# Designing a minibinder against intraflagellar transport protein 25 homolog

A phenylalanine lies on a strand of intraflagellar transport protein 25 homolog, the target here. An 83-residue minibinder pairs backbones with that stretch, resting an alanine and an isoleucine against the ring.

Target sequence: MACQMVPCPHPGSEPANPRPPKQNLSQSLCIDIYFGLCPISTRPERRVQHFKMRKVDLCLSSEGAEVILATSSDEKHPPENMIDGNPETFWTTTGMFPQEFIICFHKHVRIERLVIQSYFVQTLRIEKSTSKEPVDFEQWIERDLVHTEGQLQNEEIMARDGHATYLRFIIMSAFDHFASVHSISAEGTALSNLS

Starting binder: QNPFDEYEGLLFAAIPQVEGDRVRITGERLRVRGGRLSLLSEKVVEVPADDLDAALPEFSEEERELLREVLADVRERIRRRRQ

Computed backbone of the complex, before any changes:
């Protein structure tokens, strides 16, 4: 599912809204993009490993993503609501900050763009790991989000160094005693072997 | 399945993005250790879609071997779309 792009009710609240969007030229590459890998320091083997790259929303549960840990659990607003592709659902915090959750992709991905839809989140830290297990997280992105009464926060991040197998989202603080996360979307490519 | 579980060492990744009559090529030097992948360096080169080989001088000889294969694929995919 495309990110739930609820139109912002405050046109002036999008300081990075732009310039006319790029023509849909990057979308003309809706074909497979080859992500080639070649050993550069080993003499015996110069094989090019080609990975088929499919441009998708990497965080959808229908694409195999899973929330494997969340520090809050509310029966009516469980963590799976962040990645189910349903704009009507959300996850909510139930304790003191910081609160966190971990998304597992179950494969290597290269993330190019993140979109986070949330409410009351103040400082959001995102860590990533390329490990087989959910360990060795490193800080990747940190944002102070803007709160406008009655409006979902919609934070779009153009990512660099987006290689990951896990993302760890840490809500460091909030504008109220709770926060909610309605959608996590990650546009990018999933690596799979060719043939 | 983690495709890097059985590999240790340095890798080069070439990621092309077609943007109209320009192609942006991101070349990444990566380290794989214990299935863990780290970015060592990144270089972005933009070239005309009808002169993809203009990107080759920006990369080392070893990196060019991969890049040539990637550019051949990009060239063919651009050709199909314009037909």
């Amino acid at each position: 599912m495309a990110c739930q792009m609820v139109p912002c009710p405050h046109p002036g609240s999008e300081p990075a809204n732009p310039r006319p969007p790029k023509q849909n030229l990057s979308q003309s590459l809706c074909i497979d993009i080859y992500f080639g890998l070649c050993p550069i320091s080993t003499r015996p083997e110069r094989r090019v490993q080609h990975f088929k790259m499919r441009k998708v929303d990497l965080c959808l549960s229908s694409e195999g993503a899973e929330v494997i840990l969340a520090t809050s659990s509310d029966e009516k607003h469980p963590p799976e609501n962040m990645i189910d592709g349903n704009p009507e659902t959300f996850w909510t915090t139930t304790g003191m900050f910081p609160q966190e959750f971990i998304i597992c992709f179950h494969k290597h991905v290269r993330i190019e763009r993140l979109v986070i839809q949330s409410y009351f989140v103040q400082t959001l830290r995102i860590e990533k790991s390329t490990s087989k297990e959910p360990v060795d997280f490193e800080q990747w992105i940190e944002r102070d989000l803007v709160h406008t009464e009655g409006q979902l926060q919609n934070e779009e991040i153009m990512a660099r160094d987006g290689h990951a197998t896990y993302l760890r989202f840490i809500i460091m603080s909030a504008f109220d005693h709770f926060a909610s996360v309605h959608s996590i979307s990650a546009e990018g490519t999933a690596l799979s072997n060719l043939s | 399945q983690n495709p890097f579980d059985e590999y240790e060492g340095l890798l080069f990744a070439a990621i092309p993005q077609v943007e109209g009559d320009r192609v942006r090529i991101t070349g990444e030097r990566l380290r794989v250790r214990g299935g863990r992948l780290s970015l060592l360096s990144e270089k972005v080169v933009e070239v005309p879609a009808d002169d993809l080989d203009a990107a080759l001088p920006e990369f080392s000889e070893e990196e060019r071997e991969l890049l040539r294969e990637v550019l051949a694929d990009v060239r063919e995919r651009i050709r199909r779309r314009r037909q």

All structures and outcomes here come from computation, not measurement. Each trial mutates the parent sequence, the best binder so far, and is compared with it.

## Threonine in place of Gln1, histidine in place of Leu37

What comes of changing the binder's first residue and its third strand together? Predicted binding is weaker. Gln1 has no stable contact, whereas Leu37 packs against target Thr130 and His163, its backbone hydrogen-bonding to Thr130. The variant has no reliable pose. A polar ring may suit that spot poorly, but the two mutations cannot be separated.

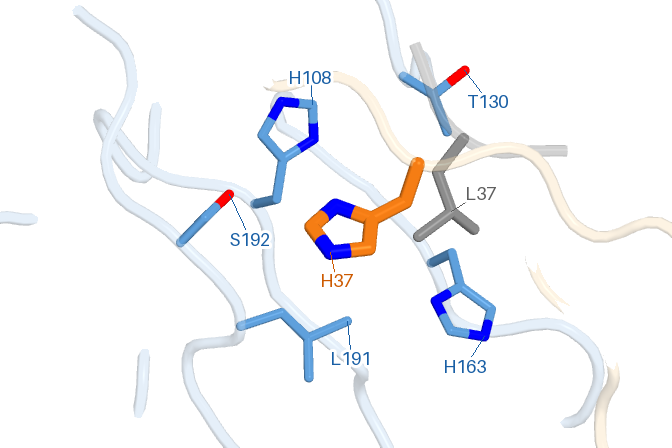
Histidine in place of Leu37 near target His108, Thr130 and His163, with the old side chain gray, the new one orange and target residues blue. Dashes in these pictures mark polar contacts in a single prediction; the text goes by what most predictions agree on, which may be fewer bonds.

## Valine in place of Leu37

How does valine fare at the same strand position? It is predicted to boost binding greatly, and joins the parent sequence. Val37 keeps leucine's contacts and adds target His108. Binder Phe4 gains packing on target Phe35, while binder Arg36 loses its packing on target Asp136. Valine is compact, nonpolar and favors strands, which may help it settle between the histidines.

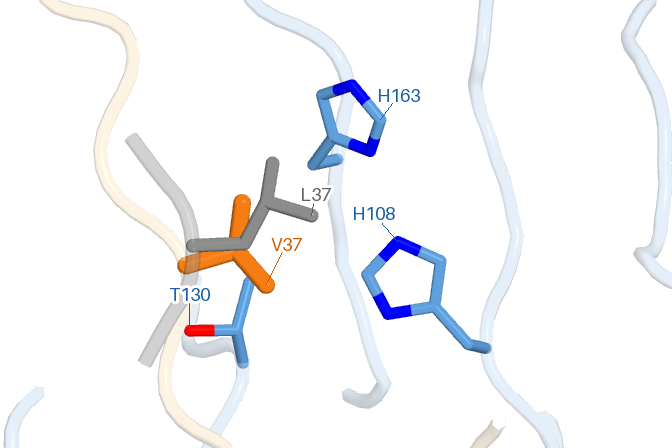
Valine in place of Leu37, with target His108, Thr130 and His163.

## Tyrosine in place of Phe4

What does an added hydroxyl do in the binder's opening loop? Predicted binding becomes much weaker. Phe4 nestles among target Phe35, Leu37, His108 and Leu191, and with tyrosine no dependable pose emerges. This largely greasy patch may lack room or a partner for a hydroxyl.

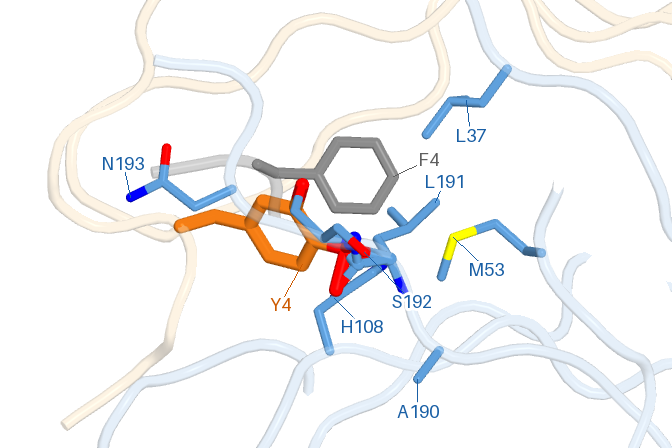
Tyrosine in place of Phe4, near target Leu37, His108 and Leu191.

## Proline in place of Leu39, threonine in place of Val74

How does the binder respond to mutations in its third strand and second helix? The pair is predicted to be very harmful. Leu39 lies against target Asp161 and Val74 against target Tyr34, and the variant cannot be placed with confidence. Proline can disrupt a strand and threonine makes a nonpolar contact polar, so either could be responsible.

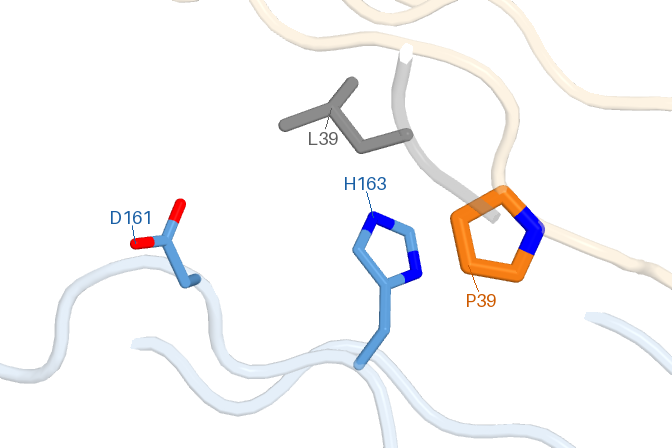
Proline in place of Leu39, with target Asp161 and His163.

## Glutamine in place of Arg29, valine in place of Leu66

What if side chains shorten in the second strand and second helix? Together they are predicted to diminish binding sharply. Arg29 packs on target Ile40, and Leu66 on target Cys38 and Val48. The variant's pose is uncertain. Lost reach is a plausible cause, though neither mutation is isolated.

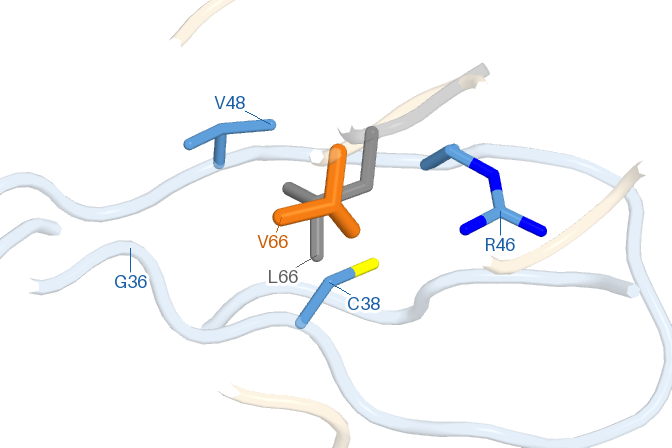
Valine in place of Leu66, laid onto the parent's pose near target Cys38 and Val48.

## Glutamine in place of Arg81

What follows from removing a charge late in the second helix? Predicted binding weakens. Arg81 only grazes target Cys30 and Asp32, and glutamine holds no lasting contact. The pose shifts: binder Glu28 gains packing on target Arg110, but binder Phe4 leaves target Phe35 and binder Glu42 loses its salt bridge to target Arg160. Attraction to Asp32 may help position the helix.

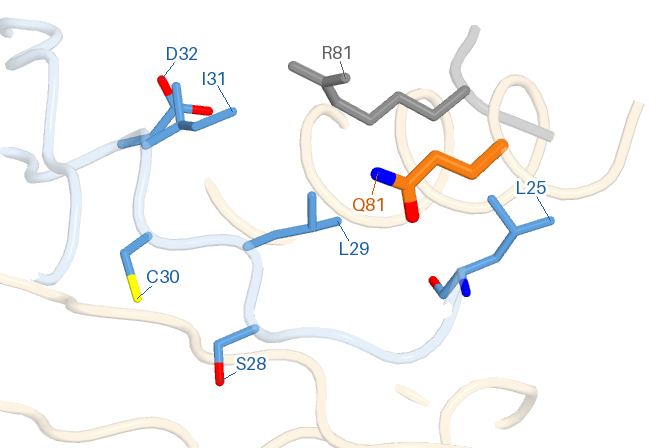
Glutamine in place of Arg81, near target Cys30 and Asp32.

## Glycine in place of Arg77

And if the side chain one helical turn earlier disappears? This is predicted to be highly harmful. Arg77 both packs on and hydrogen-bonds to target Tyr34, while glycine merely brushes target Ile31 in a shifted pose. Losing those contacts probably matters, and glycine may also loosen the helix.

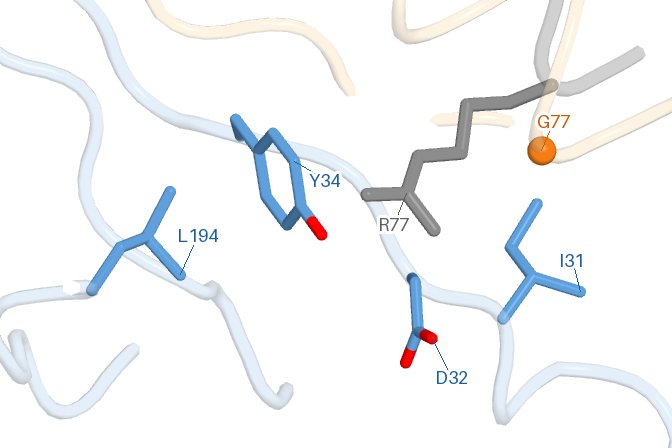
Glycine in place of Arg77, with target Ile31, Asp32 and Tyr34.

## Glycine in place of Glu42

What does glycine do in the third strand? Binding is predicted to be far weaker. Glu42 forms a salt bridge with target Arg160, and glycine makes no sustained contact. The missing charge pair is a likely cause, perhaps compounded by a more flexible strand.

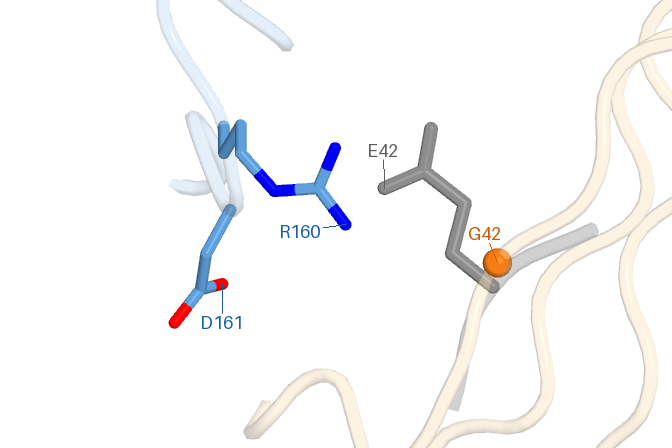
Glycine in place of Glu42, near target Arg160 and Asp161.

## Valine in place of Leu11

How does a shorter side chain fare on the first strand? It is predicted to be helpful, and is carried forward. Leu11 rests on target Pro39, whereas valine rests on target Leu37. Binder Tyr7 gains a hydrogen bond to the backbone of target Arg47, although binder Arg24 now approaches the like-charged target Lys55. Valine's strand preference may steady the backbone pairing.

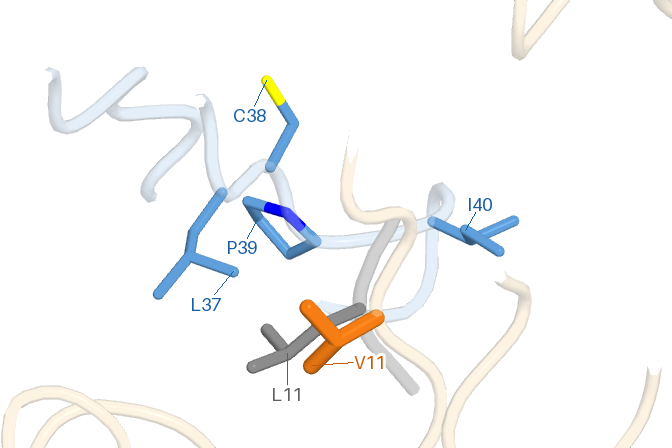
Valine in place of Leu11, with target Leu37 and Pro39.

## Serine in place of Asn2, isoleucine in place of Val70

What happens when a loop residue shrinks and a helix residue grows? Predicted binding is stronger, and both mutations enter the parent sequence. Asn2 skims target His108, and serine skims both it and Leu191. Val70 scarcely reaches target Gly36 and His50, but isoleucine packs against Tyr34, Phe35 and His50. Binder Pro3 also gains target Leu37. Isoleucine's extra carbon may fill a gap, though the credit belongs to the pair.

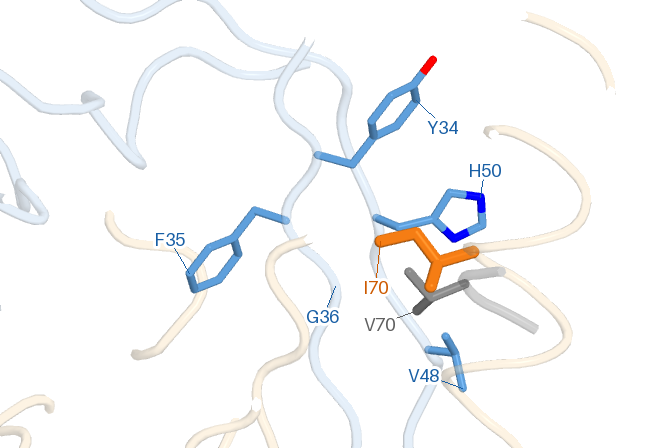
Isoleucine in place of Val70, with target Tyr34, Phe35 and His50.

## Methionine in place of Glu28

What if an acid on the second strand turns nonpolar? The mutation is predicted to diminish binding severely. Glu28 makes a salt bridge with target Arg110 and a hydrogen bond with target His163. Methionine cannot replace that chemistry, which may explain why no trustworthy pose is found.

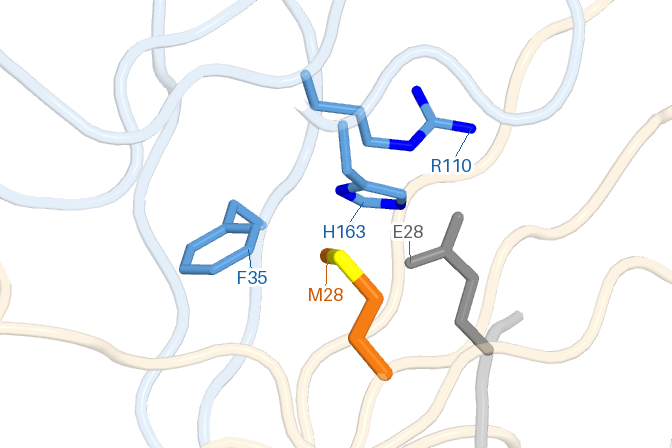
Methionine in place of Glu28, near target Arg110 and His163.

## Arginine in place of Glu6

What does reversing a charge in the opening loop do? It is predicted to be very harmful. Glu6 pairs with target Arg47 and hydrogen-bonds to target Gln49. The variant lacks a reliable pose, plausibly because arginine turns attraction into repulsion.

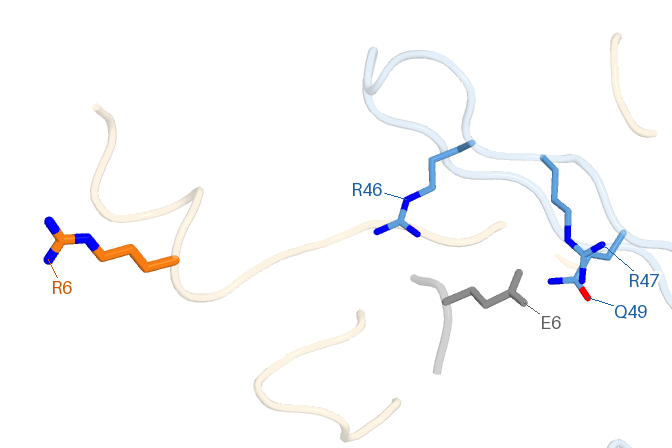
Arginine in place of Glu6, laid onto the parent's pose near target Arg47 and Gln49.

## Methionine in place of Glu28, lysine in place of Arg29

How does that methionine fare with lysine next door? Predicted binding is far weaker than the parent sequence's. Glu28's links to target Arg110 and His163 are given up, as is the arginine lying on target Ile40, and the pose is uncertain. Methionine alone brings a large predicted loss, so lysine's own effect remains unknown.

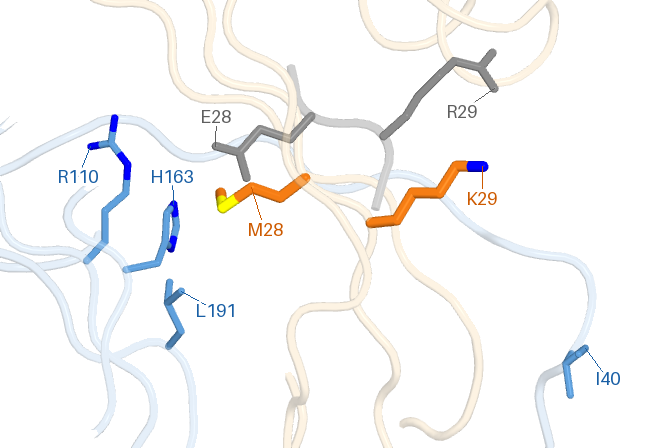
Methionine in place of Glu28 and lysine in place of Arg29, with target Ile40, Arg110 and His163.

## Glutamine in place of Leu66

What does a polar side chain do at this helix position? It is predicted to diminish binding greatly. Leu66 covers target Gly36, Leu37 and Cys38, while glutamine packs on Phe35 in a displaced pose. Binder Tyr7 gains target Gln49, but binder Pro3 leaves target Leu37, and binder Pro16 loses its packing and backbone hydrogen bond with target Tyr34. Considering the earlier valine variant too, this spot seems to need both leucine's reach and its nonpolar character.

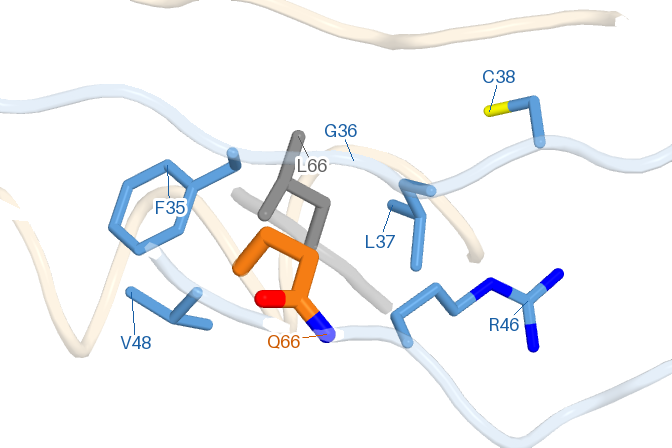
Glutamine in place of Leu66, with target Phe35, Gly36, Leu37 and Cys38.

## Serine in place of Ala14, histidine in place of Arg24

What results from mutating the first and second strands together? Predicted binding is much weaker. Ala14 pairs backbones with target Gly36, whereas serine makes a backbone hydrogen bond with target Glu112 in a different pose. Histidine has no persistent contact, ending Arg24's like-charge approach to target Lys55. The contacts do not reveal which mutation moves the binder.

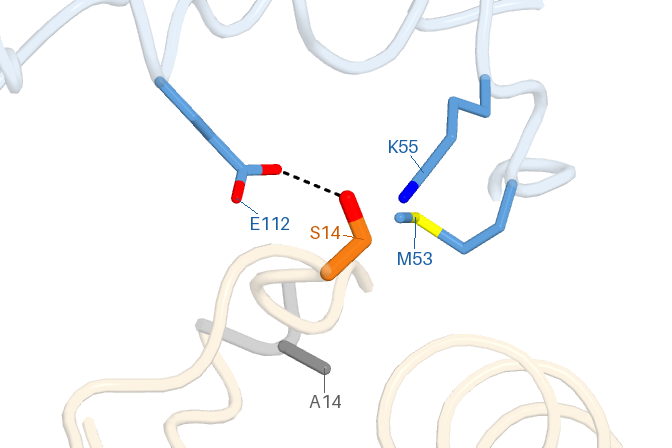
Serine in place of Ala14, with the old binder laid onto the new pose near target Lys55 and Glu112.

## The resulting binder

The best design carries serine in place of Asn2, valine in place of Leu11 and of Leu37, and isoleucine in place of Val70. Its interface is confidently modelled, and its predicted binding is much stronger than the starting binder's.

Final sequence: QSPFDEYEGLVFAAIPQVEGDRVRITGERLRVRGGRVSLLSEKVVEVPADDLDAALPEFSEEERELLREILADVRERIRRRRQ

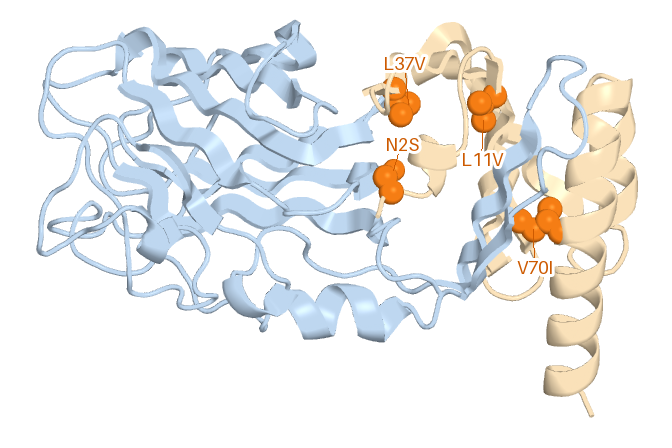
The final complex, with the target pale blue, the binder pale orange and side chains that differ from the start as orange spheres.

## What this target wants

The predictions favor a binder strand that pairs with the backbone of target Asp32, Tyr34, Gly36, Cys38 and Ile40, supported by well-fitted nonpolar side chains. On the binder, these are phenylalanine at 4, valines at 11 and 37, leucine at 66 and probably isoleucine at 70.

Around that core, they favor binder Glu6, Glu28 and Glu42 facing target Arg47, Arg110 and Arg160, respectively. Binder Arg77 and Arg81 both form salt bridges with target Asp32 in the final model.

They disfavor polar groups at binder positions 4 and 66, removing or reversing those paired charges, and glycine at 42 or 77.